Engineer: The binder covers a mostly helical surface of a PABC domain-containing protein from Adineta, along with an adjoining loop. The binder is a nanobody, and each chain is numbered sequentially, without an antibody numbering scheme.

Target sequence: MSSLASELASISSPEQQKEFLGNKLFPLVLERVKHPDITSKVTGELLELDNDELCRLIDSQDALSAKIDEVKAEIEACEPLSFPK

Starting nanobody: QVQLQESGGGLVQAGGSLRLSCAASGQHDDMDFMGWFRQAPGKEREFVALIDPEDGPTYYADSVQGRFTISRDNAETTVYLQMNSLKPEDTAVYYCAAFEFHVSAIHPFLKYWGQGTQVTVSS

Predicted starting complex, target first:
Amino acid sequence: MSSLASELASISSPEQQKEFLGNKLFPLVLERVKHPDITSKVTGELLELDNDELCRLIDSQDALSAKIDEVKAEIEACEPLSFPK
Amino acid sequence: QVQLQESGGGLVQAGGSLRLSCAASGQHDDMDFMGWFRQAPGKEREFVALIDPEDGPTYYADSVQGRFTISRDNAETTVYLQMNSLKPEDTAVYYCAAFEFHVSAIHPFLKYWGQGTQVTVSS
Repeated sequence: MSSLASELASISSPEQQKEFLGNKLFPLVLERVKHPDITSKVTGELLELDNDELCRLIDSQDALSAKIDEVKAEIEACEPLSFPK
Repeated sequence: QVQLQESGGGLVQAGGSLRLSCAASGQHDDMDFMGWFRQAPGKEREFVALIDPEDGPTYYADSVQGRFTISRDNAETTVYLQMNSLKPEDTAVYYCAAFEFHVSAIHPFLKYWGQGTQVTVSS
């Protein structure tokens, strides 16, 4: 069991589990996309994934980066005016 | 509702130091990310530094790594940016930011900005 999965298992509230994962994701997404508005939107979409998948993504920089790019592209396709140029 | 007040900006010679402060007030817990962004003339606002809500990890842009240090005073909800070895390229308006988590929002990290403080580094 990874350190992240161990910490998550000690949290009983689903909302607090998502907050824990969101706090782990936010700086990683920010480093990739650089913009705080995009960071918040991408993080929100990522949090829709199952907690097990999120733990795997956080533990794999390559997988997380690919998923961030995928989600960002999906958001751009649906909300083109939401992105700064 | 969070309100941010920056201070500490000014004019400094290259190689010098400045310390920025950001006081947060209003209704929020101490678990929010806080950080600094900057915007130079003709450029987009860019990430500088971020500090984790649990006084744990700090995160820095590559361009400032090793020169800037972010820290937090939990008792007063104040964040500091110690800027050492300043370069003319660091000239910008520096904005304090806070990010509040809301699990049910489309944007789960609600963003708050300060008014900005000017940092000018002369050669």

What holds them together?

Analyst: Every structure and binding verdict here comes from computation, not experiment. The nanobody's Phe33, Leu50, Phe99 and Phe109 surround target Phe26. Its framework residues Phe37, Phe47 and Trp113 cover target Leu30 and Pro36, while CDR3 extends toward target Glu15, Glu19 and Leu47. This design is our initial template.

Engineer: What happens with Phe101 to Tyr, Val103 to Leu and Ile106 to Thr, all in CDR3?

Analyst: Predicted binding is essentially unchanged, so the template stays. Tyr101 keeps target Glu19 but loses Leu47, and Leu103 keeps target Glu15 but loses Lys18. Residue 106 has no stable contact in either form. Binder Leu50 gains target Leu30, which may offset the losses.

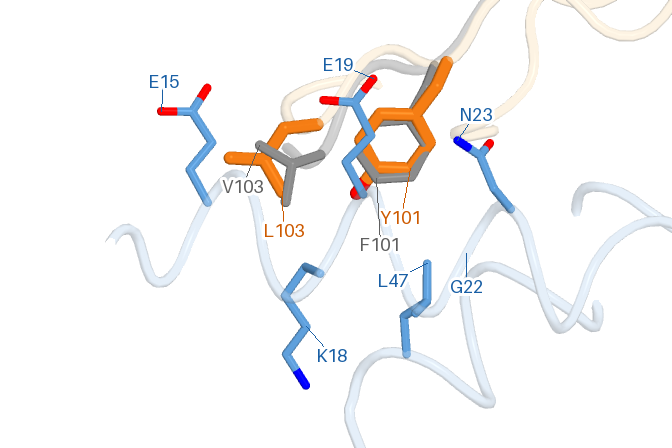
Phe101 to Tyr and Val103 to Leu near target Glu15, Lys18, Glu19 and Leu47, with old side chains gray, new ones orange and target residues blue. In every panel, a dashed line is a polar contact in that particular model; some don't hold up in repeat predictions, and the text doesn't count them.

Engineer: And Phe101 to Asn with Val103 to Asn?

Analyst: The pair is predicted to be tolerated, without displacing the template. Asn101 gives up target Leu47 but hydrogen-bonds to Asn23 and the Glu19 backbone. Asn103 loses target Glu15 and Lys18, and binder Leu50 again reaches target Leu30. This polar edge seems to accept hydrogen bonds in place of hydrophobic contact.

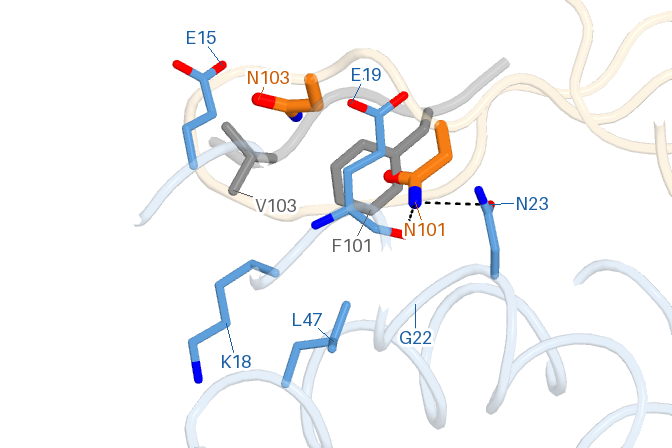
Phe101 to Asn and Val103 to Asn, with target Glu15, Lys18, Glu19 and Asn23.

Engineer: Further along CDR3, what about His107 to Gln with Phe109 to Met?

Analyst: The calculation disfavors it. In the template, His107 touches target Lys41, while Phe109 lies against target Gly22, Phe26 and Thr43 and makes a backbone hydrogen bond to Ser40. A flexible methionine may fill that space less well than a ring, but the variant has no reliable pose to check this against.

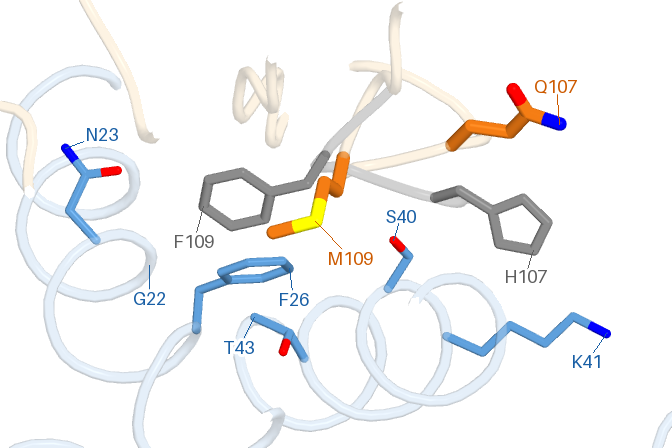
Phe109 to Met and His107 to Gln, with target Phe26, Ser40, Lys41 and Thr43.

Engineer: Suppose His107 to Gln comes with Phe109 to Ser instead.

Analyst: Predicted binding is reduced, again with an uncertain pose. Serine is small and polar, a poor chemical match for target Phe26. Both variants share Gln107, however, so I cannot blame position 109 alone.

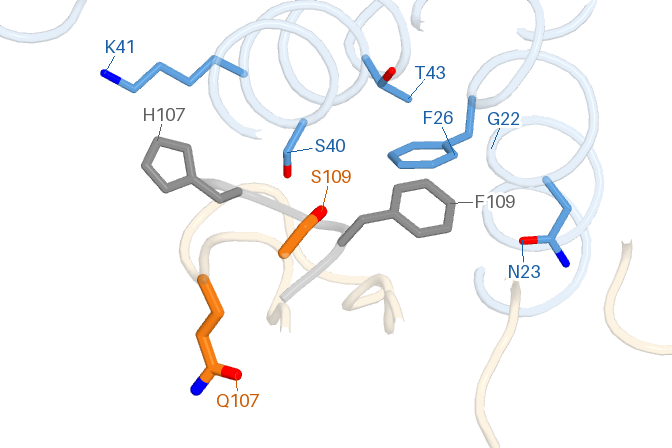
Phe109 to Ser and His107 to Gln, overlaid on the template's pose, with target Phe26, Ser40 and Lys41.

Engineer: What of Tyr59 to Ile in CDR2, with Phe109 to Leu?

Analyst: That is predicted to be damaging. Tyr59 rests on target Pro27, so rings on both sides of the Phe26 and Pro27 patch give way to smaller, branched groups. Lost surface contact is plausible, though the variant's placement is too uncertain to show it.

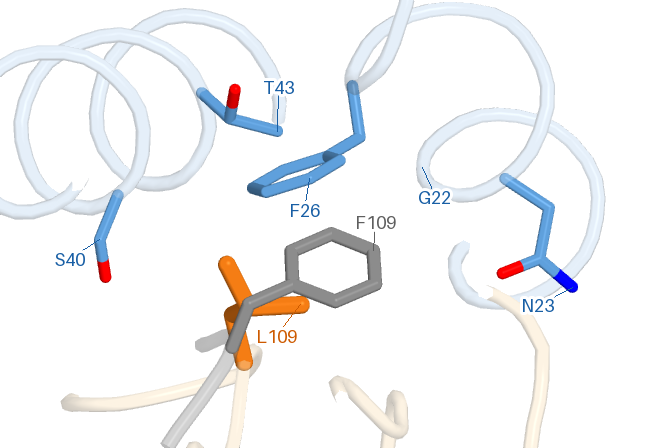
Phe109 to Leu, with target Gly22, Phe26, Ser40 and Thr43.

Engineer: How do Leu50 to Tyr, Phe101 to Trp and His107 to Asn fare?

Analyst: They are disfavored, and no dependable pose emerges. Leu50 in CDR2 sits against target Phe26 and Pro27, where tyrosine could be too bulky. Tryptophan also enlarges the side chain facing target Glu19 and Leu47, and asparagine replaces the ring beside Lys41. Any of these could contribute.

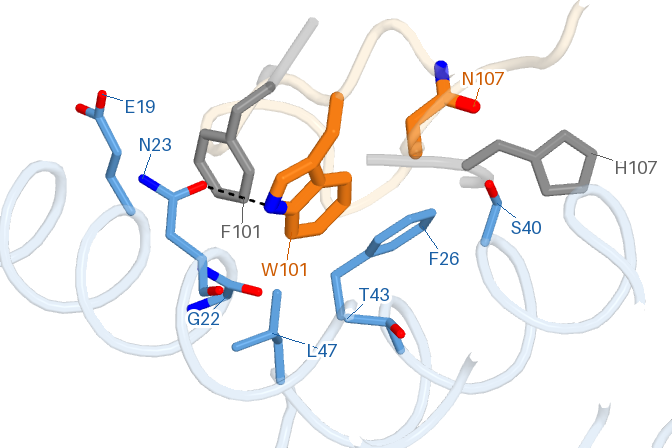
Phe101 to Trp and His107 to Asn, with target Glu19, Ser40 and Leu47.

Engineer: What about Phe101 to Asp, Val103 to Gln and Phe109 to Trp?

Analyst: Predicted binding falls. The new contacts are unresolved, but in the template's arrangement Asp101 would bring a negative charge near target Glu19, and Trp109 might crowd target Gly22 and Thr43. Gln103 seems a less likely cause, since the variant with asparagine there is tolerated.

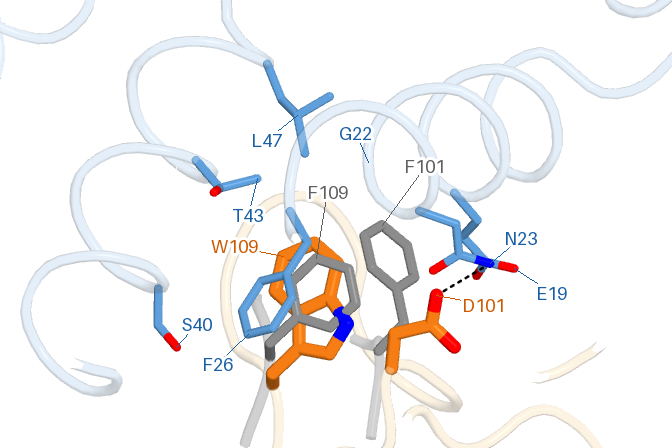
Phe109 to Trp and Phe101 to Asp, with target Glu19, Gly22, Phe26 and Thr43.

Engineer: Take Tyr59 to Asp, Phe99 to Leu and Phe101 to Arg.

Analyst: This set is predicted to be damaging, with no trustworthy pose. It removes the rings that meet target Pro27, Phe26, Pro36 and Leu47. Arginine could in principle pair with target Glu19, but any such benefit fails to rescue the combination.

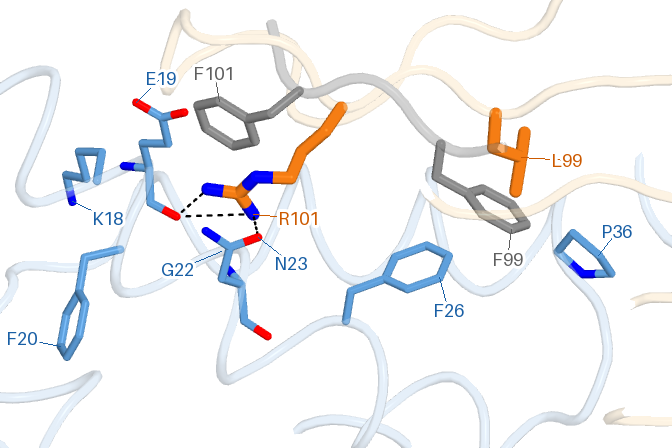
Phe101 to Arg and Phe99 to Leu, with target Glu19, Phe26 and Pro36.

Engineer: And Phe33 to Met in CDR1, with Leu50 to Tyr and Phe109 to Leu?

Analyst: The calculation disfavors this too, so the starting design remains the template. Phe33 spans target Asn23, Phe26 and Pro27, and all the replaced residues touch Phe26. Reshaping so much of its surroundings may spoil the fit, although the modelled pose is unreliable.

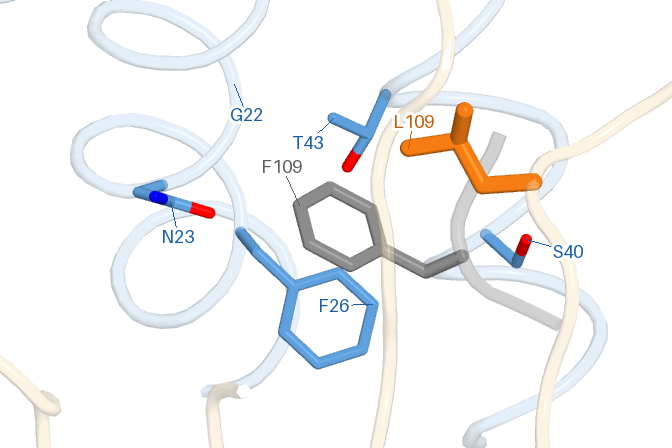
Phe109 to Leu beside target Gly22, Asn23, Phe26 and Thr43.

Engineer: What does Asp52 to Glu in CDR2 do with His107 to Pro?

Analyst: Predicted binding is greatly improved, and this variant becomes the template. Pro107 keeps target Lys41 and adds Ser40, while binder Asp32 now touches and hydrogen-bonds to target Asn23. Next to binder Pro108, another proline may stiffen CDR3 in a suitable shape. Residue 52 has no lasting target contact before or after, but an indirect contribution cannot be excluded.

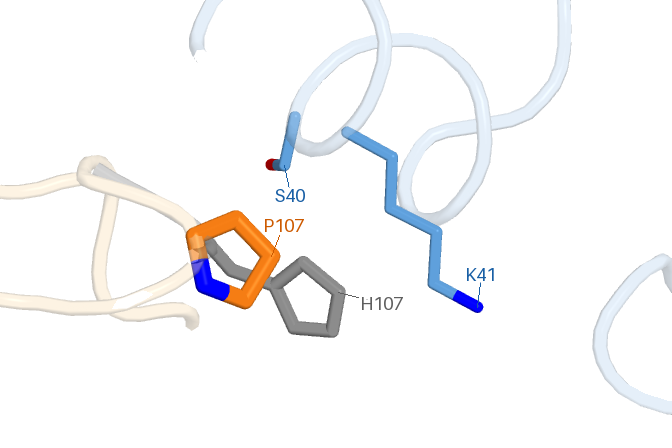
His107 to Pro, with target Ser40 and Lys41.

Engineer: On that template, what about Glu100 to Arg and Phe101 to Leu?

Analyst: Predicted binding is reduced. Residue 100 makes no consistent target contact either way. Leu101 keeps target Glu19 and gains Gly22, but loses Lys18 and Leu47. Binder Asp32 moves away from the like charge of target Glu19 yet loses its hydrogen bond to Asn23, and binder Glu44 loses target His35. New contacts from binder Tyr59 and Val103 apparently do not compensate. Earlier variants lose Leu47 harmlessly, so that alone is a weak explanation.

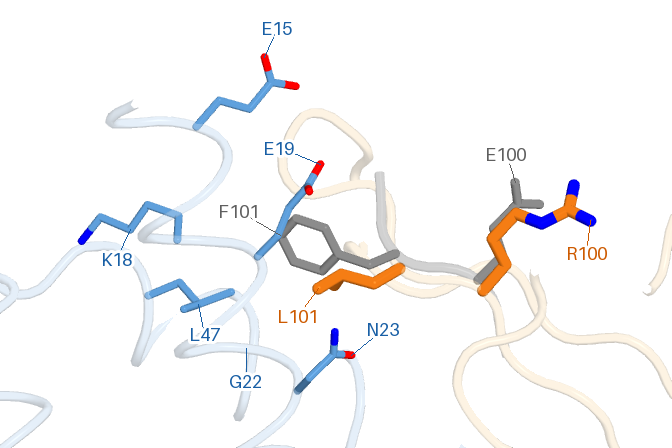
Phe101 to Leu and Glu100 to Arg, with target Lys18, Glu19, Gly22 and Leu47.

Engineer: How about Val103 to Leu with Lys111 to Leu, near the end of CDR3?

Analyst: These are predicted to be tolerated, and the template stands. Leu103 adds target Lys18 to its Glu15 contact. Leu111 stays against target Pro36 but cannot form lysine's salt bridge with Asp37, which suggests that the bridge is dispensable.

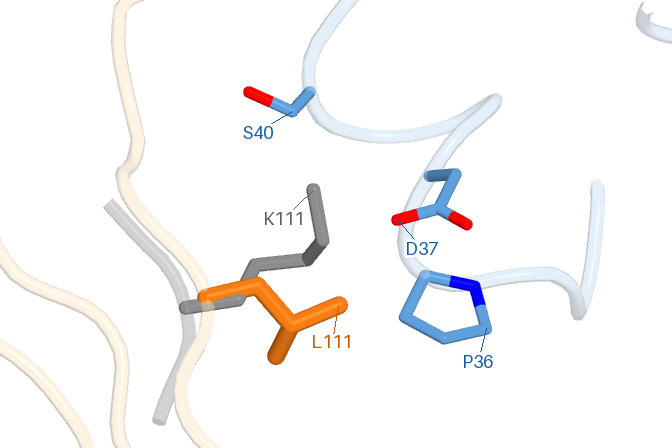
Lys111 to Leu, with target Pro36, Asp37 and Ser40.

Engineer: And Tyr59 to Ser with Phe99 to His?

Analyst: The calculation strongly disfavors them and cannot place the variant with confidence. Serine offers little to cover target Pro27, and histidine brings a polar ring to where Phe99 meets target Phe26 and Pro36. I infer that this hydrophobic patch is poorly served, without knowing which mutation matters more.

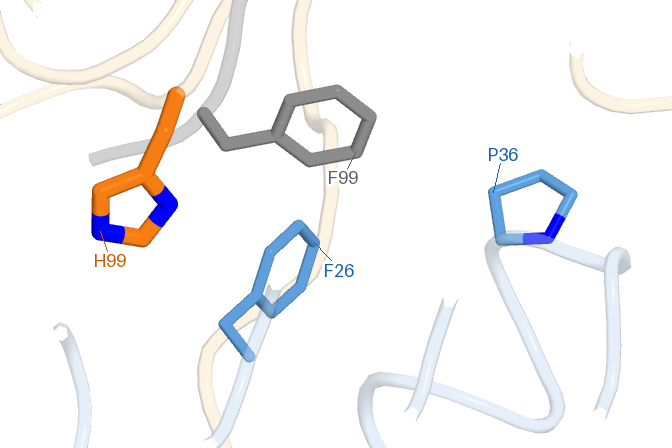
Phe99 to His, superimposed on the template's pose, with target Phe26 and Pro36.

Engineer: What follows from Phe101 to Val and Pro107 to Tyr?

Analyst: Predicted binding is sharply reduced, and the pose is undetermined. Valine has less reach toward target Lys18, Glu19 and Leu47. Tyrosine adds bulk by target Ser40 and Lys41 and removes proline's backbone constraint. That fits a role for Pro107 without isolating it.

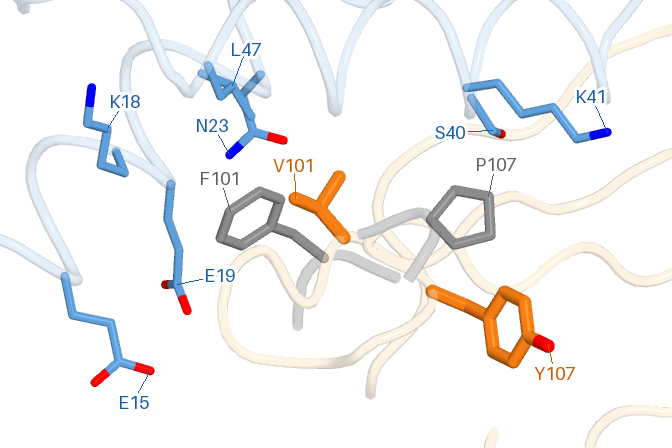
Phe101 to Val and Pro107 to Tyr, with target Glu19, Ser40, Lys41 and Leu47.

Engineer: Consider Asp32 to Asn in CDR1, with Phe99 to Ile and Lys111 to Phe.

Analyst: This is predicted to be highly advantageous, and it becomes the template. Asn32 keeps the hydrogen bond to target Asn23 without a negative charge near Glu19. Ile99 holds target Phe26 but releases Pro36, while Phe111 touches both, at the cost of the Asp37 salt bridge. Binder Arg45 gains a backbone hydrogen bond to target His35, Tyr59 reaches target Glu31, and Phe101 meets target Gly22. Less repulsion and better hydrophobic coverage are plausible reasons, with the credit belonging to the set.

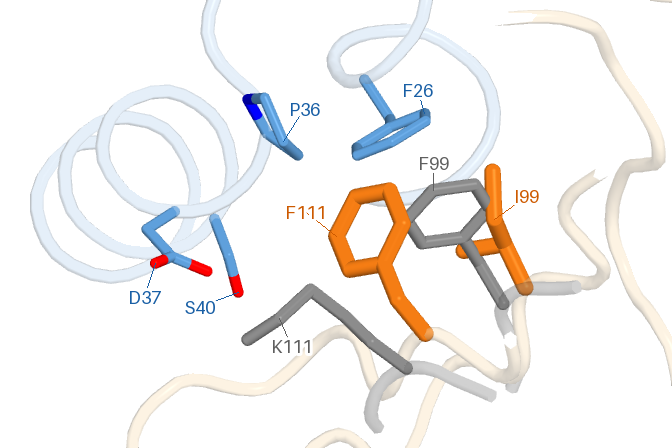
Lys111 to Phe and Phe99 to Ile, with target Phe26, Pro36 and Asp37.

Engineer: From there, what about Tyr59 to Asn, Ser104 to Glu and Phe109 to Leu?

Analyst: Predicted binding is about unchanged, so the template is kept. Asn59 only grazes target Pro27 and Glu31. Glu104 contacts target Glu15 more than serine does, but with a like charge. Leu109 retains target Phe26 and the Ser40 hydrogen bond, trading Gly22 and Thr43 for Thr39. Binder Phe101 gains target Phe26 as Leu50 and Phe111 lose it, and Asn32 loses its hydrogen bond. The contacts do not explain why this costs so little, but this template evidently can do without rings at 59 and 109.

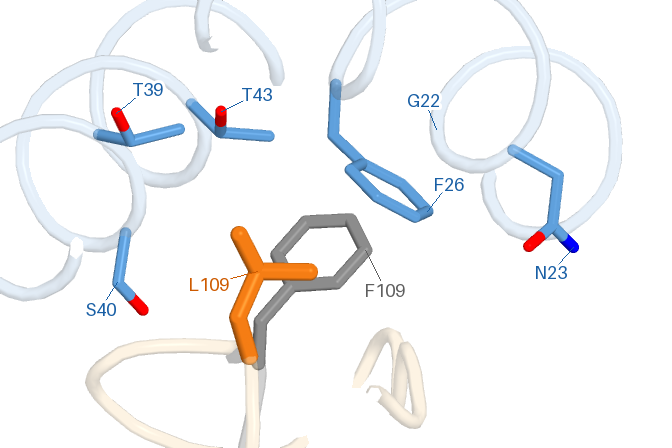
Phe109 to Leu, with target Gly22, Phe26, Thr39, Ser40 and Thr43.

Engineer: Which design is best overall?

Analyst: The one carrying Asp32 to Asn, Asp52 to Glu, Phe99 to Ile, His107 to Pro and Lys111 to Phe. Its predicted binding is greatly improved over the start, and its modelled interface is confident.

Final sequence: QVQLQESGGGLVQAGGSLRLSCAASGQHDDMNFMGWFRQAPGKEREFVALIEPEDGPTYYADSVQGRFTISRDNAETTVYLQMNSLKPEDTAVYYCAAIEFHVSAIPPFLFYWGQGTQVTVSS

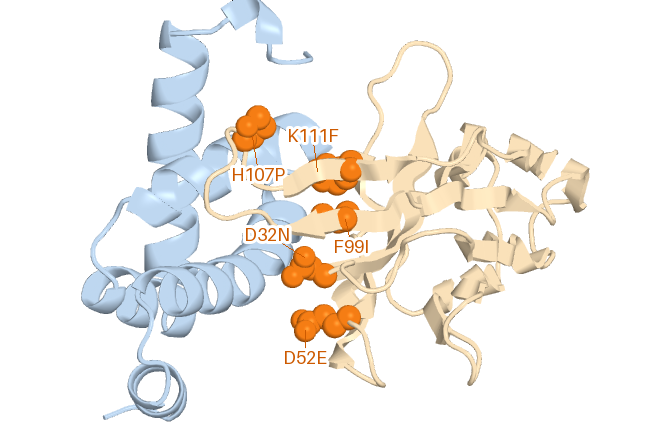
The final complex, with the target pale blue, the binder pale orange and side chains that differ from the start as orange spheres.

Engineer: So what does this target want from a binder?

Analyst: The predictions favor hydrophobic cover over target Phe26, Pro27, Leu30 and Pro36. Binder Phe33, Leu50, Ile99, Phe109 and Phe111 supply it, supported by Tyr59 and framework Phe37, Phe47 and Trp113. They also favor proline at binder 107 beside target Ser40 and Lys41, and a neutral hydrogen-bonding residue at 32 facing target Asn23. Binder 103 is permissive, 101 accepts Phe, Tyr or Asn, and the salt bridge to target Asp37 appears optional.

The predictions argue against a polar residue at binder 99, extra bulk at 50, negative charge near target Glu19, and replacing Phe109 with anything other than leucine among those tried, which is tolerated only on the later template. Each variant combines mutations, so these preferences for individual positions remain inferences.